Nanobody substitutions at the surface of a Bacillales thioesterase domain-containing protein

The starting design was a 116-residue nanobody modelled against the strands and a neighbouring loop of a thioesterase domain-containing protein from Bacillales.

Target: MFIKQALDEFLGFEYTRLNETQVQLRLPVQDLFVNSAGVIHGGVISSLADVAMSNLIPATGNGIQQALTVDLNVSFLKAATGEYLIAHAKIEKQGRTLIHTECEIFNDKEELVAKSRAILFRKV

Starting design: QLQLVESGGGLVQAGGSMRLSCAASGSILGPYMGWHRQAPGKQRELVAAILFRYTSYDDSVKGRFTISRDNTKNTVYLQMNSLKVEDTAVYYCARLDFSTRRALYWGQGTQVTVSS

Here is the predicted structure of the unmutated complex.
């Protein structure tokens, strides 16, 4: 089950789960995501990375997230352009309380535009 | 006209290997491609998928099958090793929808028969 949140629906993320430890998101690029230089805003890329990694921990049946992001690092490696972005997230290490995750983000030409790492805190 | 054409099927003994190819005529394959199979009396099932450099596999074939692509030849491959009688099926190449993982386009299929 994927997390259901109003911001994520507004941004238009598309989701697929590959297995228990890997998730992919696709983000179709909207005009409002693009700055005056034609490059996708870093904040949008950061949201994509955060949501991709957060969805590594399945939501409840009601779409409620079961872990919270407590650290997010995003490295912007290339000016992000294209018709869509693909985020591939995976669990790096899963402890009782903390989950270490990583994410790679590509544009529609398979160019790596960002890499990210996050630490999630398991609720309850 | 865009078409997906599978080749490489045939008869093989259990424990053997076989490579299937899927070529697109006239057009570039999409970035999200997969191989499905349909055994006699069963529904078609996705066994392998590829998106960019990322691959995924059904548990029944993991470690034995490998999906790959060569964009210079507009071709997707399925390398099948350690074949079992249970792998007998018609194998289909497909272009996949990202969110649903359902096929948007199918090839004609190629028969793989694994004898004991």
């Amino acid at each position: 089950m994927f997390i259901k949140q109003a911001l994520d629906e507004f941004l238009g993320f598309e989701y697929t789960r590959l297995n228990e430890t890997q998730v992919q998101l696709r983000l179709p690029v909207q005009d409002l995501f693009v700055n005056s230089a034609g490059v996708i805003h870093g904040g949008v890329i950061s949201s994509l990375a955060d949501v991709a990694m957060s969805n590594l921990i399945p939501a409840t049946g009601n779409g409620i997230q079961q872990a919270l992001t407590v650290d997010l690092n995003v490295s912007f490696l290339k000016a992000a352009t294209g018709e869509y972005l693909i985020a591939h997230a995976k669990i790096e290490k899963q402890g009782r309380t903390l989950i270490h995750t990583e994410c790679e983000i590509f544009n529609d030409k398979e160019e790596l535009v960002a890499k990210s790492r996050a630490i999630l805190f398991r609720k309850v | 006209q865009l078409q997906l054409v599978e080749s490489g099927g045939g008869l093989v003994q259990a424990g053997g290997s076989m490579r299937l190819s899927c070529a697109a005529s006239g057009s570039i394959l999409g970035p999200y491609m997969g191989w499905h199979r349909q055994a006699p009396g069963k529904q078609r099932e996705l066994v392998a998928a590829i998106l960019f450099r990322y691959t995924s596999y059904d548990d029944s074939v993991k470690g034995r099958f490998t999906i790959s692509r060569d964009n210079t030849k507009n071709t997707v491959y399925l390398q099948m090793n350690s074949l079992k009688v249970e792998d007998t099926a018609v194998y289909y190449c497909a272009r996949l929808d990202f969110s649903t993982r359902r096929a948007l386009y199918w090839g004609q299929g190629t028969q793989v028969t694994v004898s004991s």

Numbering is sequential along each chain and follows no antibody scheme. In the binder's CDR2, Leu51 rested on target Ile86, while Phe52 covered target Ile86, Phe106, Asp108 and Glu110. Binder Arg53 lay against target Phe106 and made a backbone hydrogen bond with target Glu110. Binder Tyr54 touched target His88 and Phe106 and hydrogen-bonded to target Glu104. From CDR3, Phe98 spread across target Glu14 to Thr16, Gln24 to Arg26, and Ile86.

All structures and binding outcomes here came from computation, and none from experiment. Each mutant of the binder was compared with the baseline, meaning the best design up to that point.

1. The CDR2 substitution p.Phe52Lys made predicted affinity much lower. Phenylalanine had covered target Ile86 and Phe106, whereas the mutant could not be placed reliably. A positive charge near target Asp108 and Glu110 apparently could not replace that nonpolar contact.

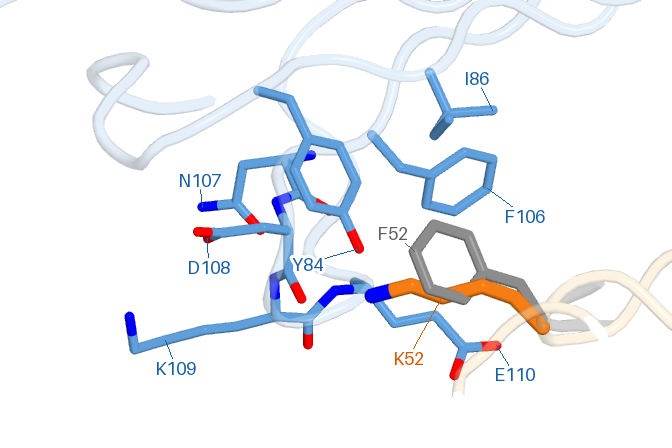
Binder p.Phe52Lys overlaid on the earlier pose, with the old side chain gray, the new one orange, and target residues including Ile86, Phe106 and Glu110 blue. Each close-up shows one of several predicted models, with close polar atoms joined by dashes; the description keeps to bonds found in a majority of the models.

2. Predicted affinity was also much lower with p.Leu51Tyr in CDR2. Leucine had touched target Ile86, and no dependable binding mode emerged with tyrosine. The larger, hydroxyl-bearing ring may have been hard to accommodate.

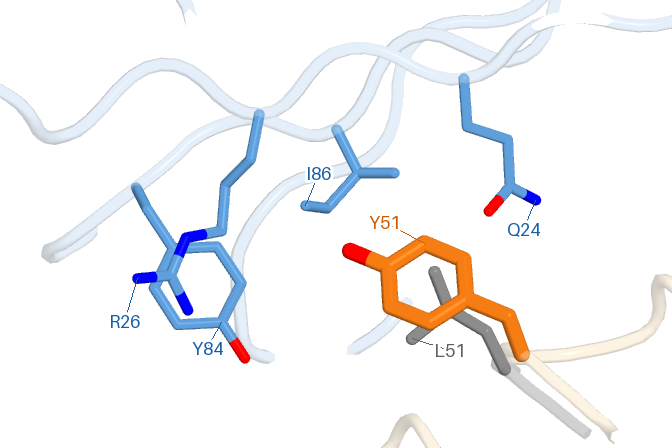
Binder p.Leu51Tyr beside target Gln24, Arg26, Tyr84 and Ile86.

3. With p.Phe52Arg, predicted affinity fell far below the baseline. The complex became uncertain, leaving no trustworthy arginine contacts. As with lysine, a charged side chain probably suited target Ile86 and Phe106 less well than the ring had.

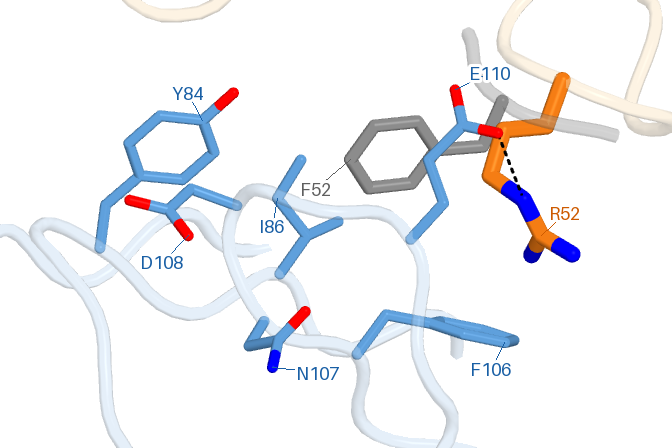
Binder p.Phe52Arg near target Ile86, Phe106, Asp108 and Glu110.

4. The p.Leu51Lys mutant had much lower predicted affinity. It found no convincing position on the target. Leucine had offered target Ile86 a hydrocarbon surface, and burying a charged amine there would plausibly be costly.

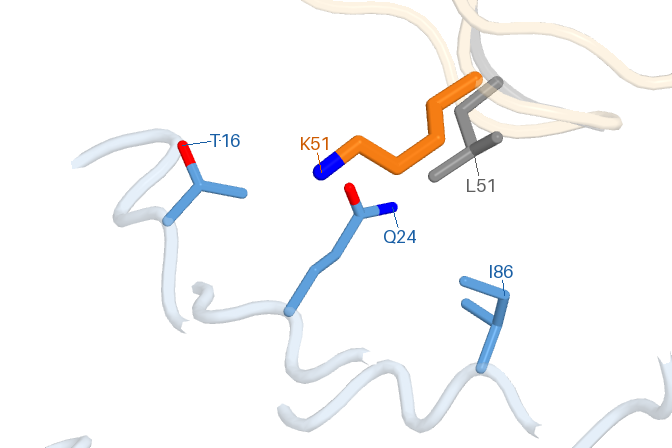
Binder p.Leu51Lys overlaid on the earlier pose, with target Thr16, Gln24 and Ile86.

5. Substituting p.Phe52Asn lowered predicted affinity sharply. No reliable arrangement replaced the ring's packing against target Ile86 and Phe106. Because asparagine is polar but neutral, the result suggested that this position needed nonpolar surface, beyond simply avoiding charge.

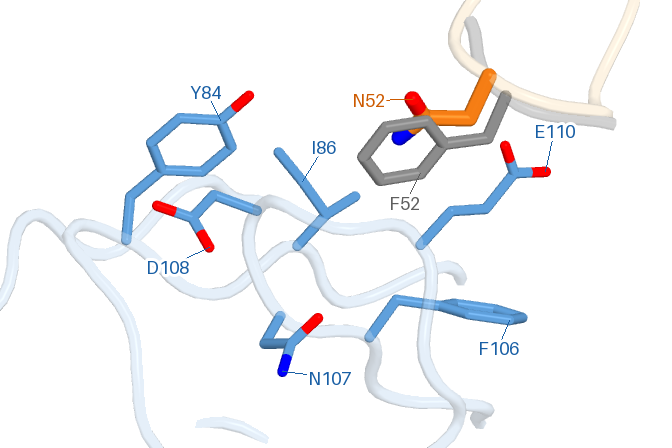
Binder p.Phe52Asn overlaid on the earlier pose, with target Ile86, Phe106 and Glu110.

6. In CDR3, p.Phe98Pro gave much lower predicted affinity. Phenylalanine had spanned the target strands around Tyr15, Leu25 and Ile86, and the mutant's placement was uncertain. Proline offers less surface and restricts the backbone, and either could have mattered.

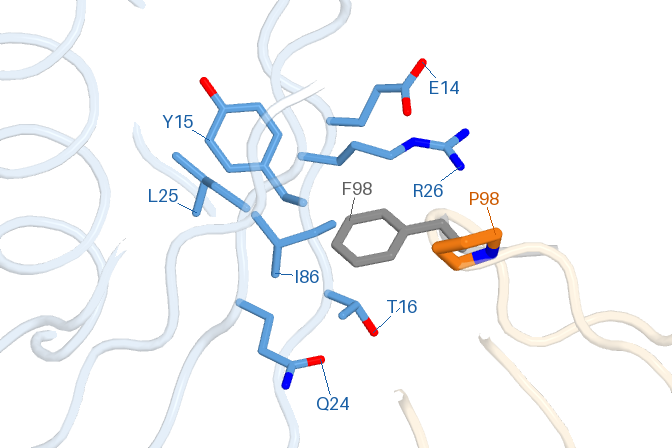
Binder p.Phe98Pro overlaid on the earlier pose, with target Glu14 to Thr16, Gln24 to Arg26, and Ile86.

7. The substitution p.Phe52Ile made predicted affinity much higher and entered the baseline. Isoleucine kept the contacts with target Ile86, Phe106 and Glu110 but released Asp108. Binder Tyr32 gained a hydrogen bond to target Gln24, framework Arg69 a salt bridge to target Glu110, and binder Ser99 a hydrogen bond to the target Tyr15 backbone. Binder Arg53 lost its backbone bond with target Glu110. The smaller hydrophobic side chain may have let the whole nanobody settle more favorably.

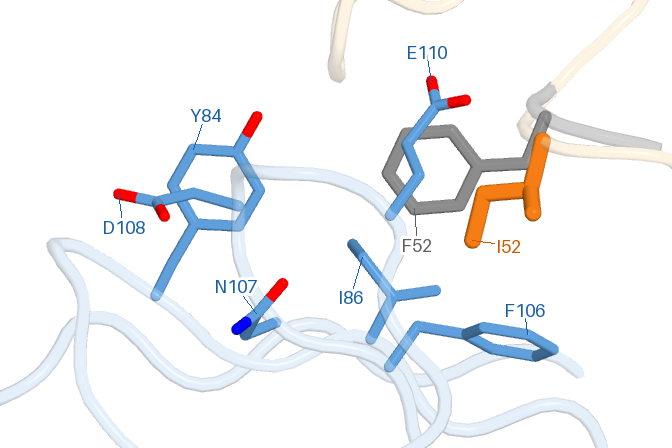
Binder p.Phe52Ile among target Ile86, Phe106, Asp108 and Glu110.

8. In CDR1, p.Tyr32Phe left predicted affinity much lower than the new baseline's. It removed the hydroxyl that could hydrogen-bond to target Gln24, and the complex could no longer be modelled with confidence. The ring alone seemed insufficient.

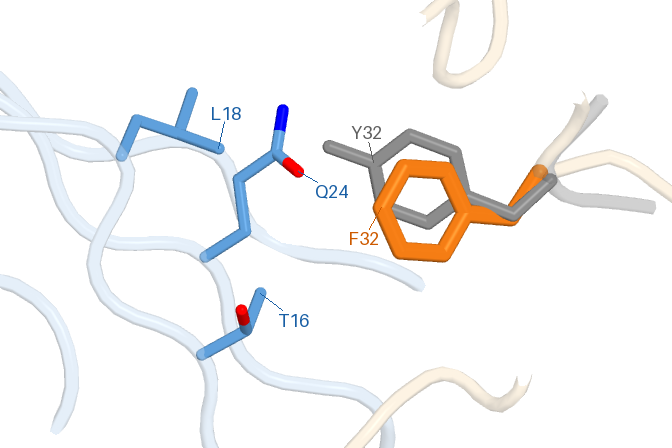
Binder p.Tyr32Phe beside target Thr16, Leu18 and Gln24.

9. Predicted affinity was higher with p.Leu29Ile in CDR1, which was carried forward. Leucine had touched target Glu110, and isoleucine also reached Lys109. Hydrogen bonds from binder Ser99 and Arg101 to the target backbone at Tyr15 and Arg17, respectively, disappeared. A better fit against the target loop may have outweighed those losses.

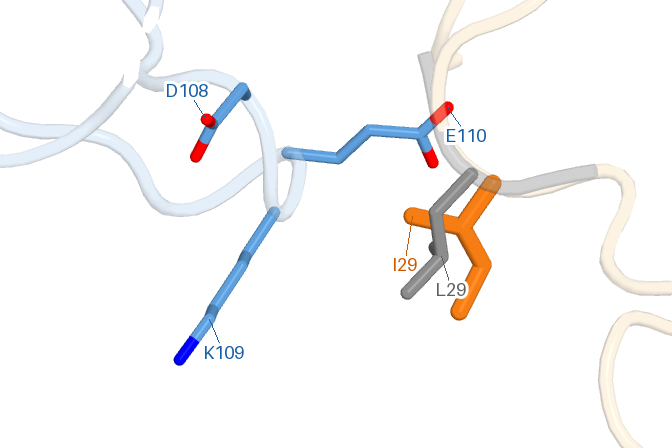
Binder p.Leu29Ile beside target Asp108, Lys109 and Glu110.

10. Repeated on the baseline containing Ile29, p.Tyr32Phe again gave much lower predicted affinity. Phenylalanine lost the bond to target Gln24 and made no lasting contact of its own. Binder Phe98 also left target Ile86, and binder Arg101 left target Leu18, suggesting that the hydroxyl helped hold CDR3 against the target.

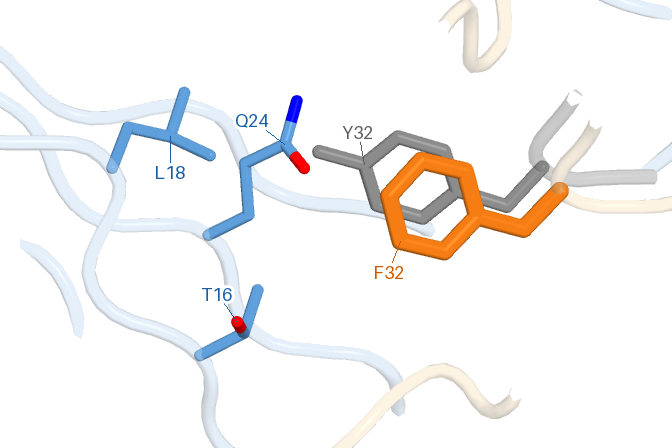
Binder p.Tyr32Phe with target Thr16, Leu18 and Gln24.

11. The CDR3 mutant p.Arg101Asn showed a large drop in predicted affinity. Arginine had leaned on target Leu18, while asparagine yielded no credible complex. Arginine's long side chain can provide packing as well as charge, and asparagine was perhaps too short.

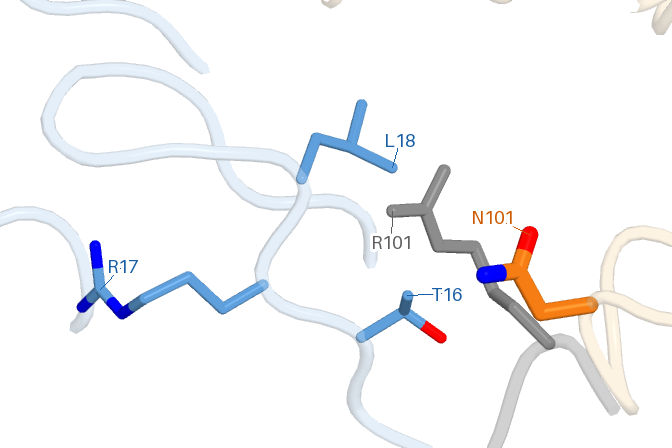
Binder p.Arg101Asn near target Thr16, Arg17 and Leu18.

12. Back in CDR2, p.Tyr54Asn made predicted affinity much lower. Tyrosine had combined packing against target His88 and Phe106 with a hydrogen bond to Glu104. The mutant had no well-defined placement, plausibly because a short amide could not fill both roles.

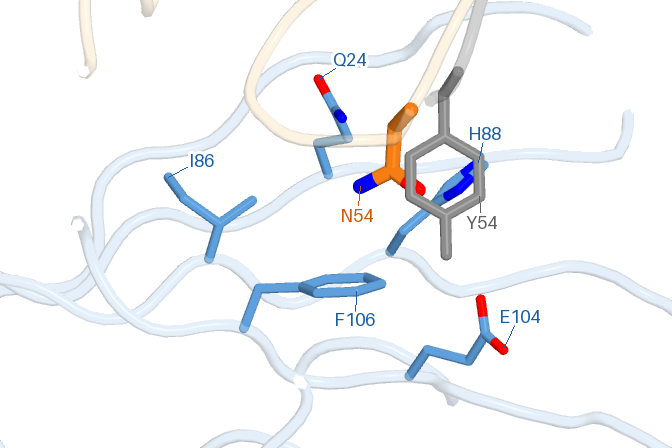
Binder p.Tyr54Asn near target His88, Glu104 and Phe106.

13. Much lower predicted affinity also followed p.Tyr54Ile. Isoleucine touched target Gln24, His88 and Phe106 but could not hydrogen-bond to Glu104. Nearby contacts shifted: binder Ile52 exchanged target Ile86 for Asp108, and binder Gly30 lost its backbone bond to target Glu110. Binder Arg53 gave up the salt bridge it had by then formed with target Glu104 and bonded to the Glu110 backbone. Nonpolar contact alone appeared inadequate at position 54.

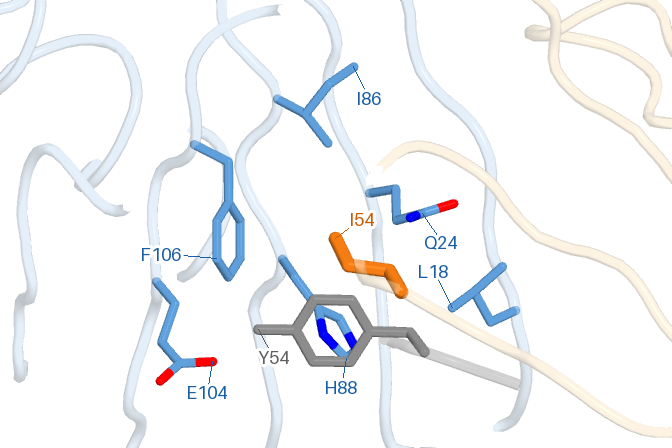
Binder p.Tyr54Ile among target Gln24, His88, Glu104 and Phe106.

14. With p.Ile29Asp, predicted affinity was lower. Packing against target Lys109 and Glu110 gave way to a negative charge close to Glu110, so repulsion was a likely cause. Binder Asn71 gained a hydrogen bond to that glutamate, while binder Phe98 lost target Ile86.

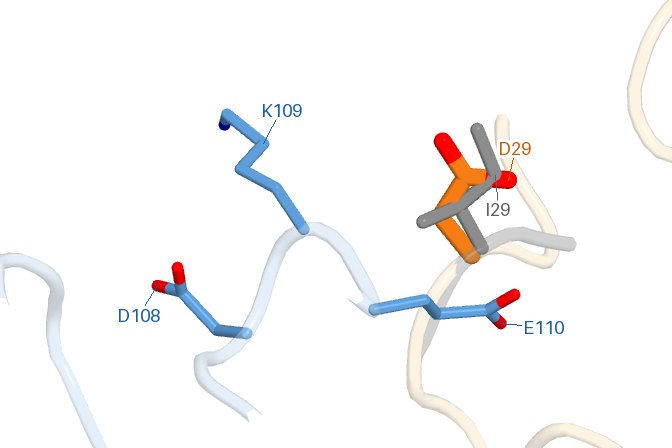
Binder p.Ile29Asp beside target Asp108, Lys109 and Glu110.

15. The p.Ile52Val mutant had lower predicted affinity. Valine, shorter by one carbon, retained target Phe106 and Glu110 but no longer reached Ile86. Binder Leu51 picked up that contact, while binder Phe98 and Arg101 lost target Ile86 and Leu18, respectively. Valine seemed too small to fill the site.

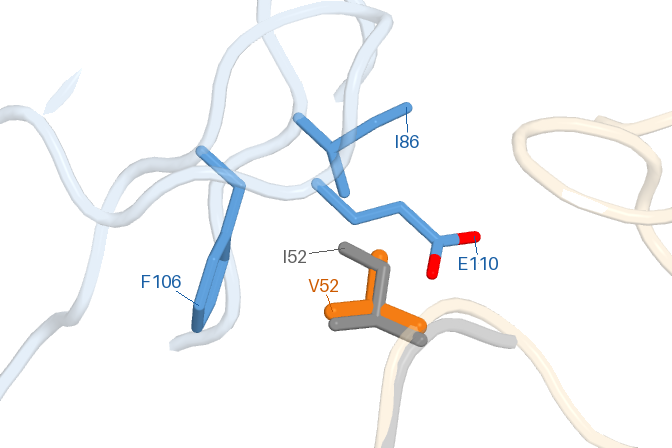
Binder p.Ile52Val with target Ile86, Phe106 and Glu110.

16. Predicted affinity fell steeply with p.Tyr54Phe. The ring still met target His88 and Phe106, but its hydrogen bond to Glu104 vanished, along with binder Arg53's salt bridge to that residue. Among other shifts, the binder's Gly30 backbone switched from target Glu110 to Tyr84. Since only a hydroxyl had been removed, that group probably organized the surrounding polar contacts.

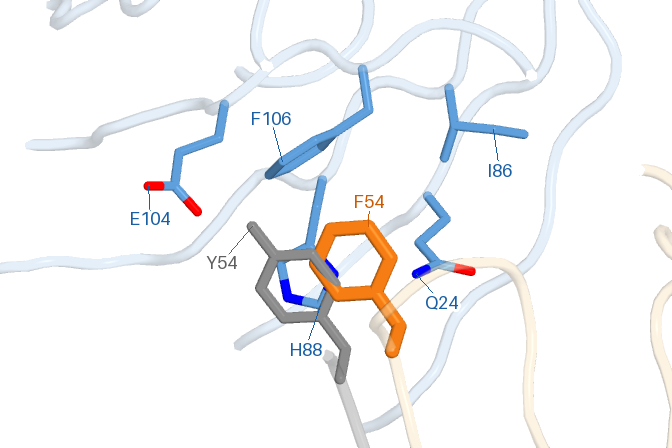
Binder p.Tyr54Phe beside target His88, Glu104 and Phe106.

17. The substitution p.Tyr54His likewise gave much lower predicted affinity. Histidine kept target His88 but lost Phe106 and Glu104. Again, binder Arg53's salt bridge broke and binder Gly30 switched to target Tyr84. Although histidine can hydrogen-bond, it presumably lacked tyrosine's reach.

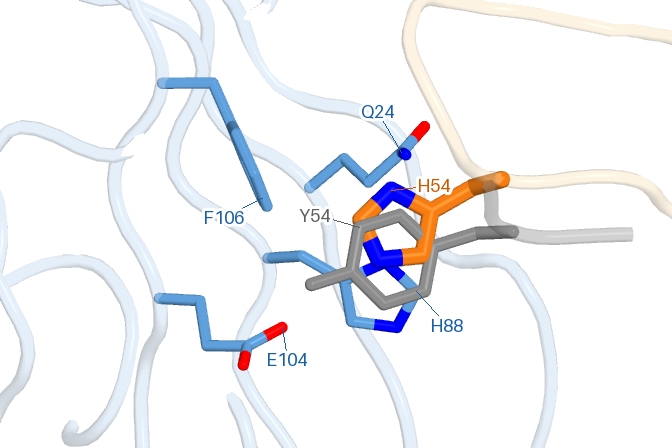
Binder p.Tyr54His with target Gln24, His88, Glu104 and Phe106.

18. In CDR2, p.Arg53Lys gave higher predicted affinity and joined the baseline. Lysine preserved the salt bridge with target Glu104 and dropped arginine's contact with target Phe106. Nothing new formed, so the contacts did not explain the gain.

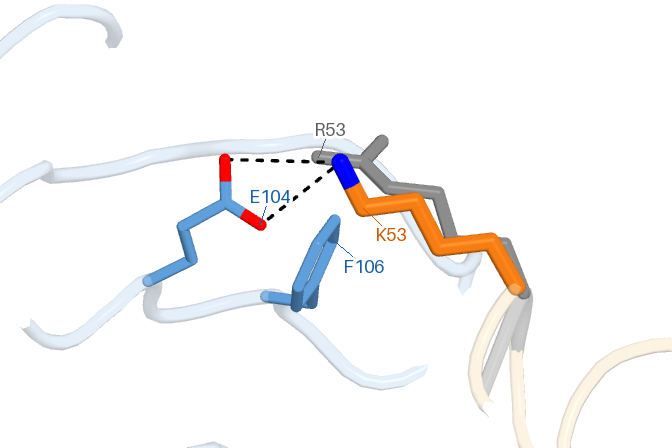
Binder p.Arg53Lys beside target Glu104 and Phe106.

19. Predicted affinity was lower with p.Leu51Phe. In this baseline leucine only grazed target Gln24 and Ile86, whereas phenylalanine sat against both. Binder Phe98 gained a backbone hydrogen bond to target Thr16 but lost Ile86. The added bulk may have competed with CDR3 for that surface.

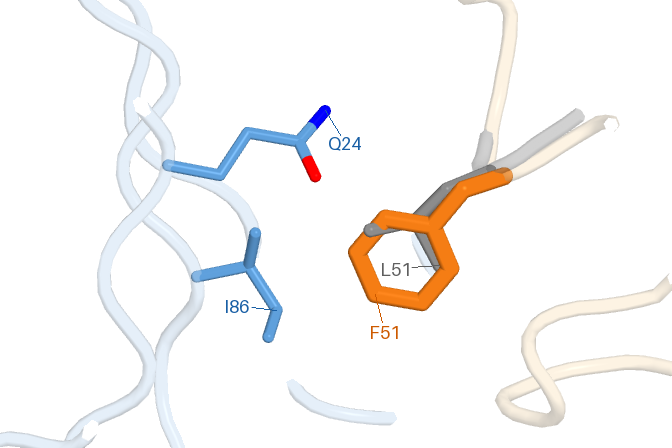
Binder p.Leu51Phe beside target Gln24 and Ile86.

The best design overall was mutant 18, which combined p.Leu29Ile, p.Phe52Ile and p.Arg53Lys. Its predicted affinity was much higher than the starting design's, and its interface was modelled with confidence.

Final design: QLQLVESGGGLVQAGGSMRLSCAASGSIIGPYMGWHRQAPGKQRELVAAILIKYTSYDDSVKGRFTISRDNTKNTVYLQMNSLKVEDTAVYYCARLDFSTRRALYWGQGTQVTVSS

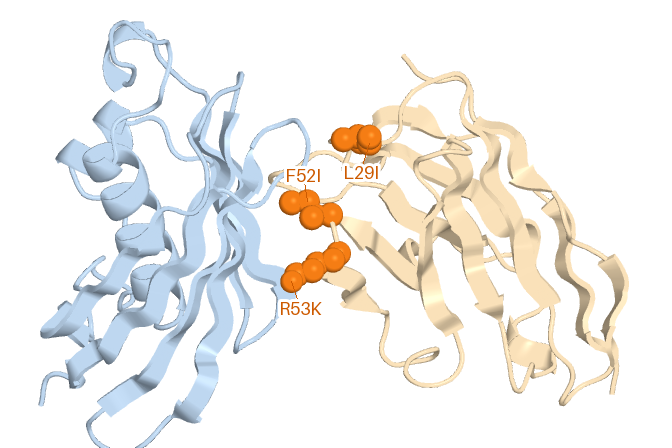
The whole final complex, with the target pale blue, the binder pale orange, and side chains that differ from the start as orange spheres.

For this target, the predictions favored closely fitted nonpolar side chains flanked by specific polar bonds. Binder position 52 did best with isoleucine against target Ile86 and Phe106, and position 29 with isoleucine against target Lys109 and Glu110. The tyrosines at binder positions 32 and 54 appeared to need their hydroxyls, directed at target Gln24 and Glu104, respectively. Lysine was preferred to arginine at position 53 as the charged partner of target Glu104. In CDR3, the broad ring of Phe98 covered the target strands and the long Arg101 reached target Leu18, though each was compared with only one alternative. Binder Gly30 and Arg69 also engaged target Glu110, and binder Ser99 engaged target Thr16, but these were never varied.

The predictions disfavored charged or polar residues at binder position 52, where valine and phenylalanine also trailed isoleucine. They further argued against lysine or an aromatic ring at 51, aspartate at 29, proline at 98, asparagine at 101, and every tested replacement of Tyr32 or Tyr54.